Antibody design against a Eubacteriales Zn-dependent hydrolase

The target is a Zn-dependent hydrolase of the beta-lactamase fold from Eubacteriales, possibly one domain of it: MEIAWLGHSSFLIKDSRNRLILTDPFNDQVGYETYKGNANFVTISHSHFDHAYTDEVKGNPKIINTPGNYNFDDLNIIGVNSYHDKQLGAVRGKNIIFIIEVDGYRICHLGDLGYILSDEEVTALGAIDVLLVPVGGNFTINGVEAKKLCEKINSHLIIPMHYKTPLLSFPIDGVENFISAIKNGERLQNNTLKLESKLTENNNVKILTAN

The starting Fv, with heavy (H:) and light (L:) chains each numbered sequentially and target residues written without a prefix, is: VH: QVQLQQSDAELVKPGASVKISCKASGYTFTDYQMHWAKQKPEQGLEWIGYIIVVNGKTKYNEKFKGKATLTADKSSSTAYMQLNSLTSEDSAVYFCKREMDGHWGQGTTLTVSS VL: DIQMTQSPASLSVSVGETVTITCRASENINLYIAWYQQKQGKSPQLLVYATDILEDGVPSRFSGSGSGTQYSLKINSLQSEDFGSYYCQHYSRLPQTFGGGTRLEIK

Predicted structure:
Amino acid sequence: MEIAWLGHSSFLIKDSRNRLILTDPFNDQVGYETYKGNANFVTISHSHFDHAYTDEVKGNPKIINTPGNYNFDDLNIIGVNSYHDKQLGAVRGKNIIFIIEVDGYRICHLGDLGYILSDEEVTALGAIDVLLVPVGGNFTINGVEAKKLCEKINSHLIIPMHYKTPLLSFPIDGVENFISAIKNGERLQNNTLKLESKLTENNNVKILTAN
Amino acid sequence: QVQLQQSDAELVKPGASVKISCKASGYTFTDYQMHWAKQKPEQGLEWIGYIIVVNGKTKYNEKFKGKATLTADKSSSTAYMQLNSLTSEDSAVYFCKREMDGHWGQGTTLTVSS
Amino acid sequence: DIQMTQSPASLSVSVGETVTITCRASENINLYIAWYQQKQGKSPQLLVYATDILEDGVPSRFSGSGSGTQYSLKINSLQSEDFGSYYCQHYSRLPQTFGGGTRLEIK
Repeated sequence: MEIAWLGHSSFLIKDSRNRLILTDPFNDQVGYETYKGNANFVTISHSHFDHAYTDEVKGNPKIINTPGNYNFDDLNIIGVNSYHDKQLGAVRGKNIIFIIEVDGYRICHLGDLGYILSDEEVTALGAIDVLLVPVGGNFTINGVEAKKLCEKINSHLIIPMHYKTPLLSFPIDGVENFISAIKNGERLQNNTLKLESKLTENNNVKILTAN
Repeated sequence: QVQLQQSDAELVKPGASVKISCKASGYTFTDYQMHWAKQKPEQGLEWIGYIIVVNGKTKYNEKFKGKATLTADKSSSTAYMQLNSLTSEDSAVYFCKREMDGHWGQGTTLTVSS
Repeated sequence: DIQMTQSPASLSVSVGETVTITCRASENINLYIAWYQQKQGKSPQLLVYATDILEDGVPSRFSGSGSGTQYSLKINSLQSEDFGSYYCQHYSRLPQTFGGGTRLEIK
């Protein structure tokens, strides 16, 4: 299966059956090219414009924007309640963590998580193969907080998201604080990872390039 | 120190064109978007658009499509806004600004007068 | 386009008073609002972004709050350097738009 970073918190996941799962599509204020292709499923962690713009998405996708278990044959999508701040959502609102079970992988998209999960919350996620983690601060956990959370979750693969790049219009942190804190990371020249075998390393950080 | 230095005030005739410059210093010019805004003396501020300096892509407020053209010269760290087919409604102070992070140019006053 | 309705249009107050300026958005802007101060003949200066995050160097007497369509900038214990014009701006989607402004004057 393939994971492509489209920028910000948006990923396009293509499974072995050629199903397309799109996370947190954004509008044209964000700065990256908006997604105009097909999707079978769209996950939306919360209703902000930078995570919930579906107007240009084709293919009449199933929109998943509430917590719960969503089963589609050999594809499962699990939405878990969380918060976009450190105050139980009182300031920034709710956030849905999505776990996408496909092709034998458990992919966790943290959305705009605003706090470090408790040990009980981490246990409730289960084993995670690929972690998509916000690192930009301000509306989300920052790079140092993200490092602490990555160590608690202990996934095999980590892809930072939701951070400042030359294309992004928001005043948030770059990825550098996260890289410095976790002391790990391979910067890739493309936006896509292809996963074909069982992941065995822990906390292996890959920094994708959005187009 | 981040600094955005704009070109001097312009007095021009209706129907002419003008090109306002915004020279950036104190940061890596290609790492940020450059935005532009218009302010009339008795009216509020209006967002014109932005340019992504690294790749040259632009977005415009629909109100300013065809009126404004945004460009950037990486070698001189200078952003430009060209205003075409000027009318008295274009008389205003024009600002460049770096994204939403609080760095604005000093403004360029444009007066369109017959 | 999202319209930003700012109030009051002007306010005459004394040093040491507490001031609240409000902006109402015509649609939910999801906390994506910035506040600016502008002195006569100068460019706007960012005070607050993302509803409640103070720009570096801005005094803590400035604070922002709100959600949905209703947002506020509060100035506690007004100082003489705080007089001028204030603007809100949403950046929830394109085009970005500004409020009409609030002139804050010495009583």

Every structure and outcome here is computed rather than measured, so all statements about binding are predictions.

L:D52 forms a salt bridge with R92, L:R93 grazes N27 and Q29, and L:L94 rests on D28 and Q29. What does L:D52E+L:R93S+L:L94W do? It scores far below the starting design, which remains the parent. No reliable binding arrangement emerges; tryptophan may crowd the D28 loop, but any of the changes could be responsible.

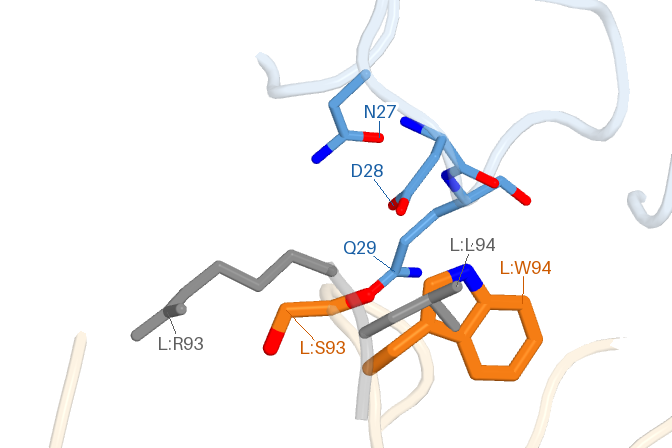
L:L94W and L:R93S near N27, D28 and Q29, with old side chains gray, new ones orange and target residues blue. In every panel, a dashed line is a polar contact in that particular model; the text counts only contacts that most of the models share.

H:V54 lies against P166 and L:Y91 against F170, while L:Y32 contacts H48, F49 and F139 and hydrogen-bonds to D50. How does H:V54I+L:Y32F+L:Y91F fare? Predicted affinity increases, making this the parent. H:I54 and L:F91 keep their partners, and L:F32 retains H48 and F49 but gives up D50 and F139. H:D101 replaces H:M100 against P171, and L:I53 leaves N138. Greater hydrophobicity may suit these largely nonpolar patches, though no change is isolated.

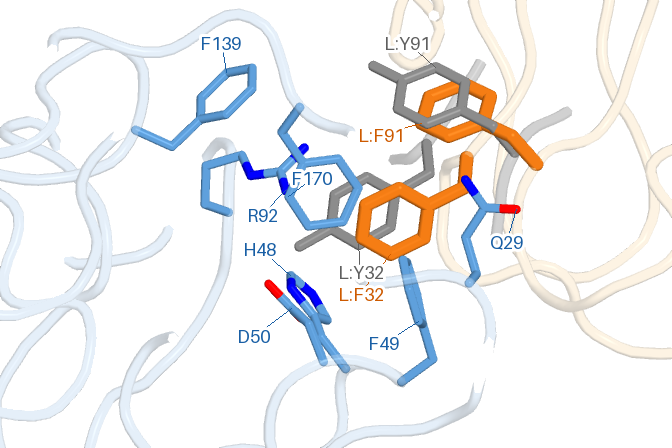
L:Y32F and L:Y91F with target residues including H48, F49, D50 and F170.

H:D101 and framework residue L:Y49 both touch P171, and L:Q96 hydrogen-bonds to Q29. What follows from H:D101W+L:Y49F+L:Q96H? The variant is inferior by the score. H:W101 reaches F139 and P171, L:F49 shifts to N138, and L:H96 still bonds to Q29. New contacts include an H:K59 salt bridge to D28, but L:F91 loses F170, L:S92 loses N27 and L:L94 loses D28. Disturbing CDR-L3 may outweigh the gains.

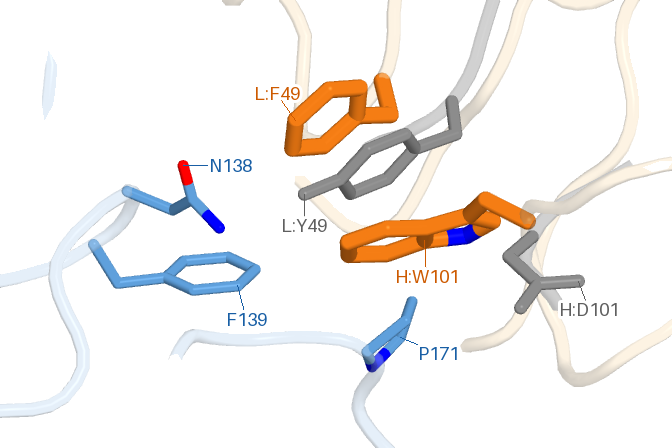
L:Y49F and H:D101W beside N138, F139 and P171.

H:N55 brushes L167, H:E99 pairs with K164 and touches S169, and L:F91 meets F170. Where does H:N55Q+H:E99P+L:F91E land? Far below the parent in score, with no dependable model of the complex. Removing a salt bridge and putting a charge beside F170 are both plausible causes.

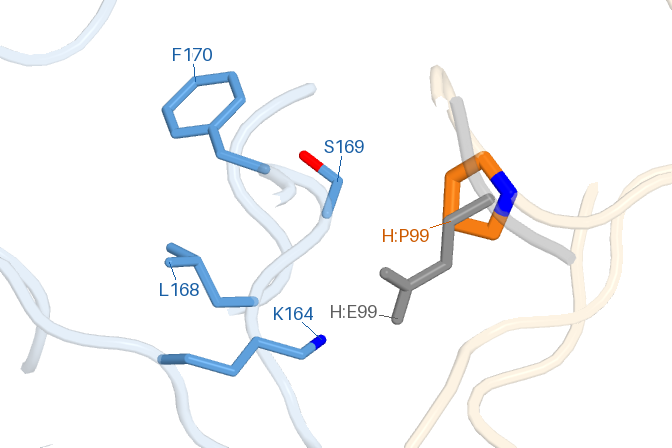
H:E99P near K164, L168, S169 and F170.

H:Q33, in CDR-H1, hydrogen-bonds to the L167 backbone and sits against S169. What is the effect of H:Q33R alone? Predicted affinity decreases sharply, and the antibody cannot be placed with confidence. The longer, charged arginine probably cannot fit where glutamine meets the backbone.

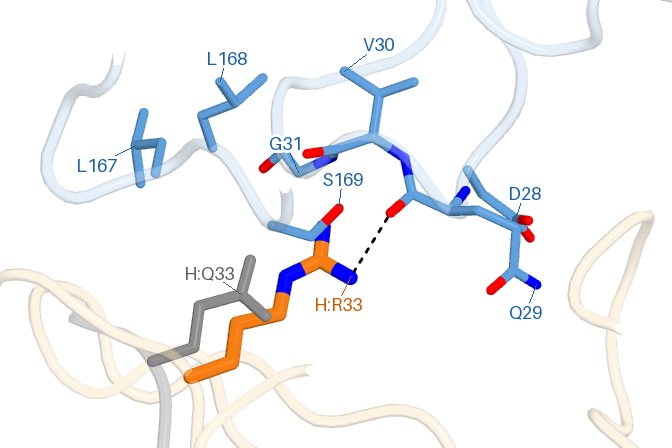
H:Q33R with target residues including Q29, L167 and S169.

H:I52 contacts L167, H:M100 just reaches S169, and L:I53 leans on F139. How does H:I52L+H:M100S+L:I53A compare? It scores far below the parent. H:L52 keeps L167 and L:F32 gains F170, but neither H:S100 nor L:A53 holds a lasting contact. Lost nonpolar bulk may explain the drop, as may leucine's different branching.

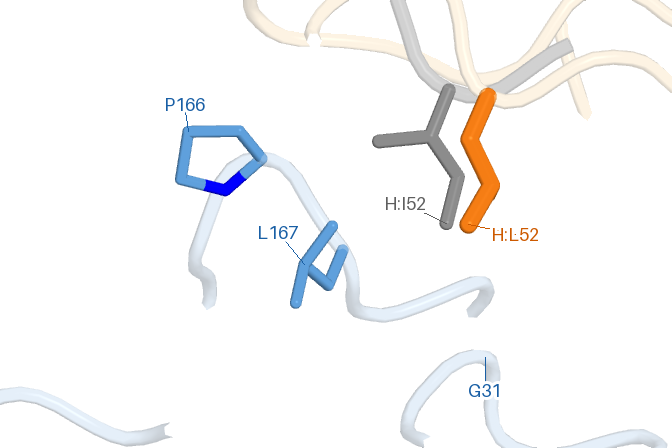
H:I52L beside G31, P166 and L167.

L:N30 touches H48, L:F32 lies on H48 and F49, and the L:S92 backbone bonds to N27. What happens with L:N30V+L:F32E+L:S92R? Predicted affinity decreases. L:V30 and L:R92 preserve those contacts, but L:E32 disengages. L:Y49 loses P171, and H:M100 replaces L:F91 on F170. Glutamate is probably a poor substitute for a ring beside aromatic residues and acidic D50, although the other changes may contribute.

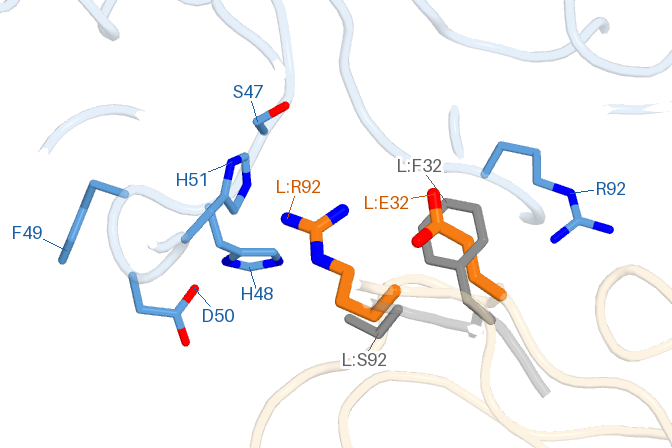
L:S92R and L:F32E with target residues including H48, F49 and D50.

H:I54 covers P166, H:E99 engages K164 and S169, and L:Q96 bonds to Q29. How does the design respond to H:I54N+H:E99Y+L:Q96T? It is greatly inferior by the score, and its placement is unreliable. Both variants lacking H:E99 fare this way, suggesting that the salt bridge matters, but each carries other changes.

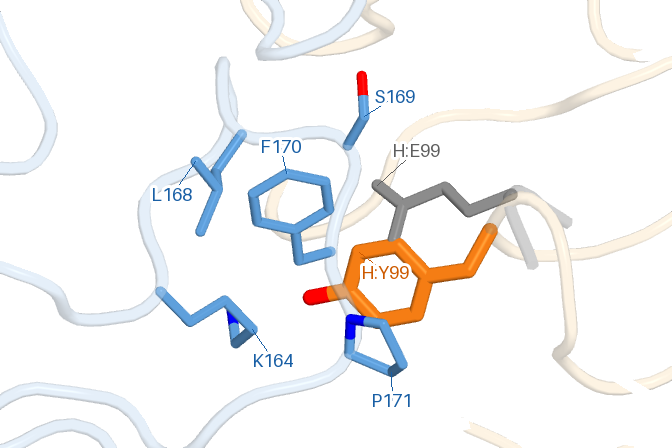
H:E99Y near K164, S169 and neighboring loop residues.

H:M100, in CDR-H3, makes only glancing contact with S169. What comes of H:M100P? The design scores below the parent. Proline touches S169, F170 and P171, and L:F32 gains F170, while H:D101 loses P171. The added contacts do not explain the decline; proline may constrain the loop unfavorably.

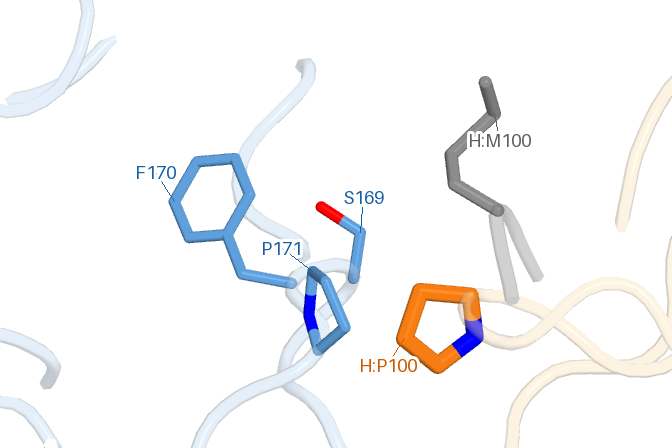
H:M100P beside S169, F170 and P171.

H:T30 sits at the edge of CDR-H1, skimming P166. What does H:T30V bring? Predicted affinity is essentially unchanged, and the parent is retained. Valine is similar in size and just as peripheral, so the hydroxyl seems to contribute little.

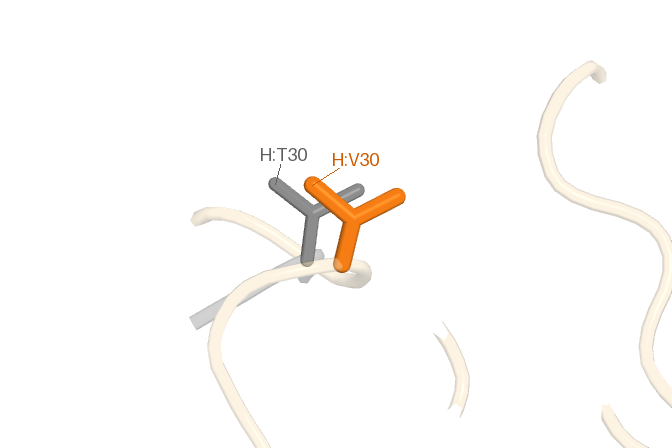
H:T30V, with no target residue near enough to be drawn.

The backbones of H:D31 and L:S92 bond to K164 and N27 respectively, and H:Q33 engages L167 and S169. How does H:D31S+H:Q33R+L:S92A perform? It scores far below the parent and yields no trustworthy complex. H:Q33R does this by itself, so the round says little about the other changes.

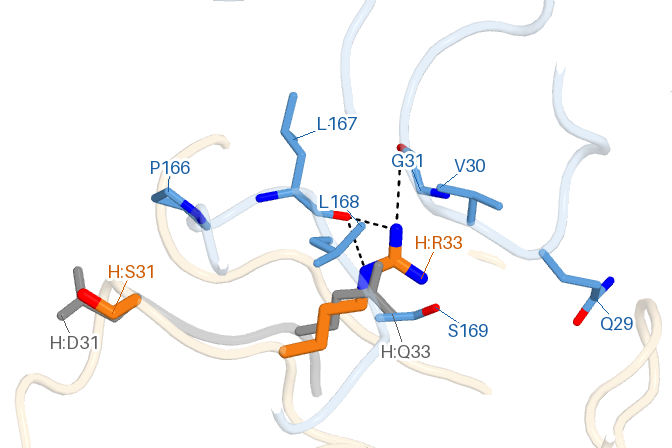
H:Q33R and H:D31S with target residues including P166, L167 and S169.

L:L31, in CDR-L1, rests against R92. What happens when L:L31G removes its side chain? The score stays about level, and the parent stands. Glycine makes no persistent contact, suggesting that this packing is dispensable, perhaps because other residues also engage R92.

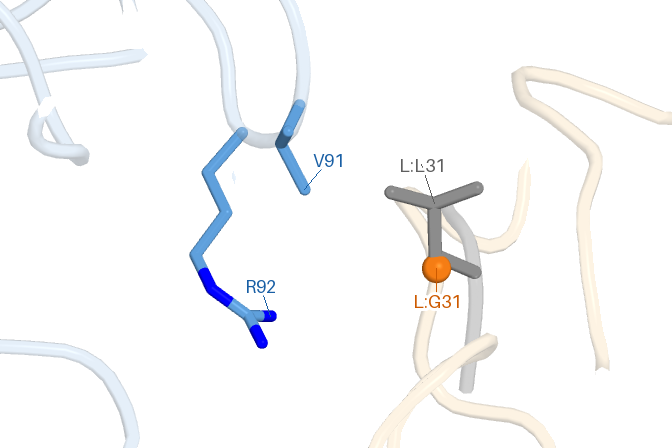
L:L31G near V91 and R92.

L:N30 contacts H48, whereas L:I33 and L:E55 have no regular target partner. What is the result of L:N30D+L:I33V+L:E55A? This variant is superior by the score and becomes the parent. L:D30 still touches H48, and the other two remain out of contact. The contacts leave the gain unexplained, though aspartate might complement the histidine electrostatically.

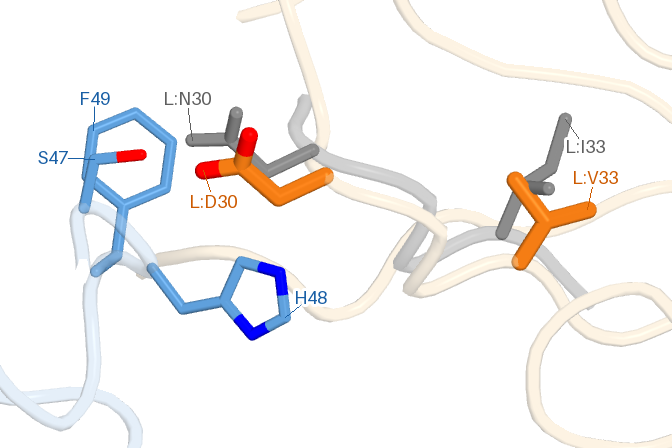
L:N30D and L:I33V near S47, H48 and F49.

H:Y50, in CDR-H2, lightly touches D28 and G31. How does H:Y50R fare? Predicted affinity increases, and the change is carried forward. Arginine touches the same residues just as lightly, while H:I52 gains G31. Positive charge near D28 may help, although no salt bridge appears.

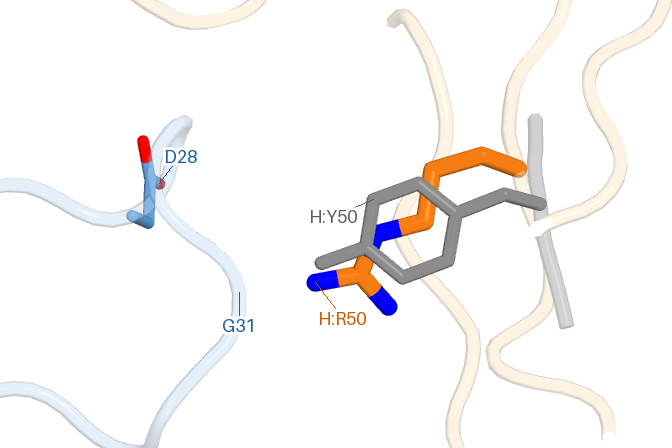
H:Y50R beside D28 and G31.

H:Y32 lies against K164. What does H:Y32I do? It scores about even with the parent, which is kept. Isoleucine scarcely reaches K164, so close ring packing here appears to add little.

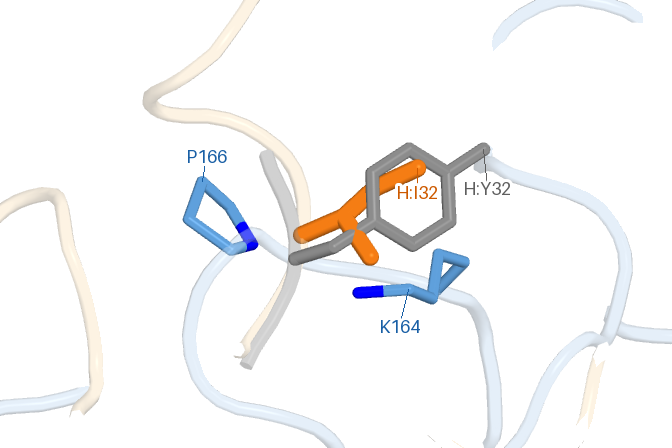
H:Y32I near K164 and P166.

The best design combines H:Y50R+H:V54I+L:N30D+L:Y32F+L:I33V+L:E55A+L:Y91F. It scores far above the start and has a confidently predicted interface. Its sequence is: VH: QVQLQQSDAELVKPGASVKISCKASGYTFTDYQMHWAKQKPEQGLEWIGRIIVINGKTKYNEKFKGKATLTADKSSSTAYMQLNSLTSEDSAVYFCKREMDGHWGQGTTLTVSS VL: DIQMTQSPASLSVSVGETVTITCRASENIDLFVAWYQQKQGKSPQLLVYATDILADGVPSRFSGSGSGTQYSLKINSLQSEDFGSYYCQHFSRLPQTFGGGTRLEIK

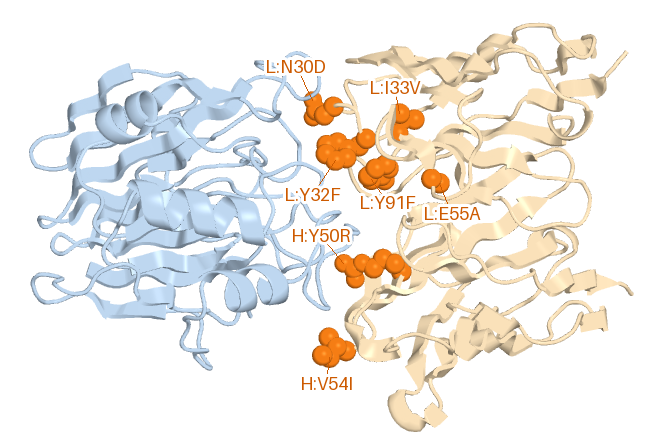
The final complex, with the target pale blue, the binder pale orange and side chains differing from the start as orange spheres.

The predictions favor nonpolar side chains against the target's exposed loops: aromatic rings at L:32 for H48 and F49, at L:91 for F170 and at L:49 for F139 and P171, with isoleucines at H:52, H:54 and L:53 for L167, P166 and F139. Polar partners surround this packing, with H:Q33 at the L167 backbone, H:E99 at K164, H:K57 at E33, L:D52 at R92 and L:Q96 at Q29. Single changes support glutamine over arginine at H:33 and arginine over tyrosine at H:50, near D28; the other preferences rest on grouped changes or modelled contacts. H:30, H:32 and L:31 tolerate the substitutions tried.

The predictions argue most directly against arginine at H:33 and proline at H:100. Less certainly, they discourage replacing H:E99, putting glutamate at L:32 or L:91, shrinking both H:M100 and L:I53, and adding tryptophan at L:94 or H:101.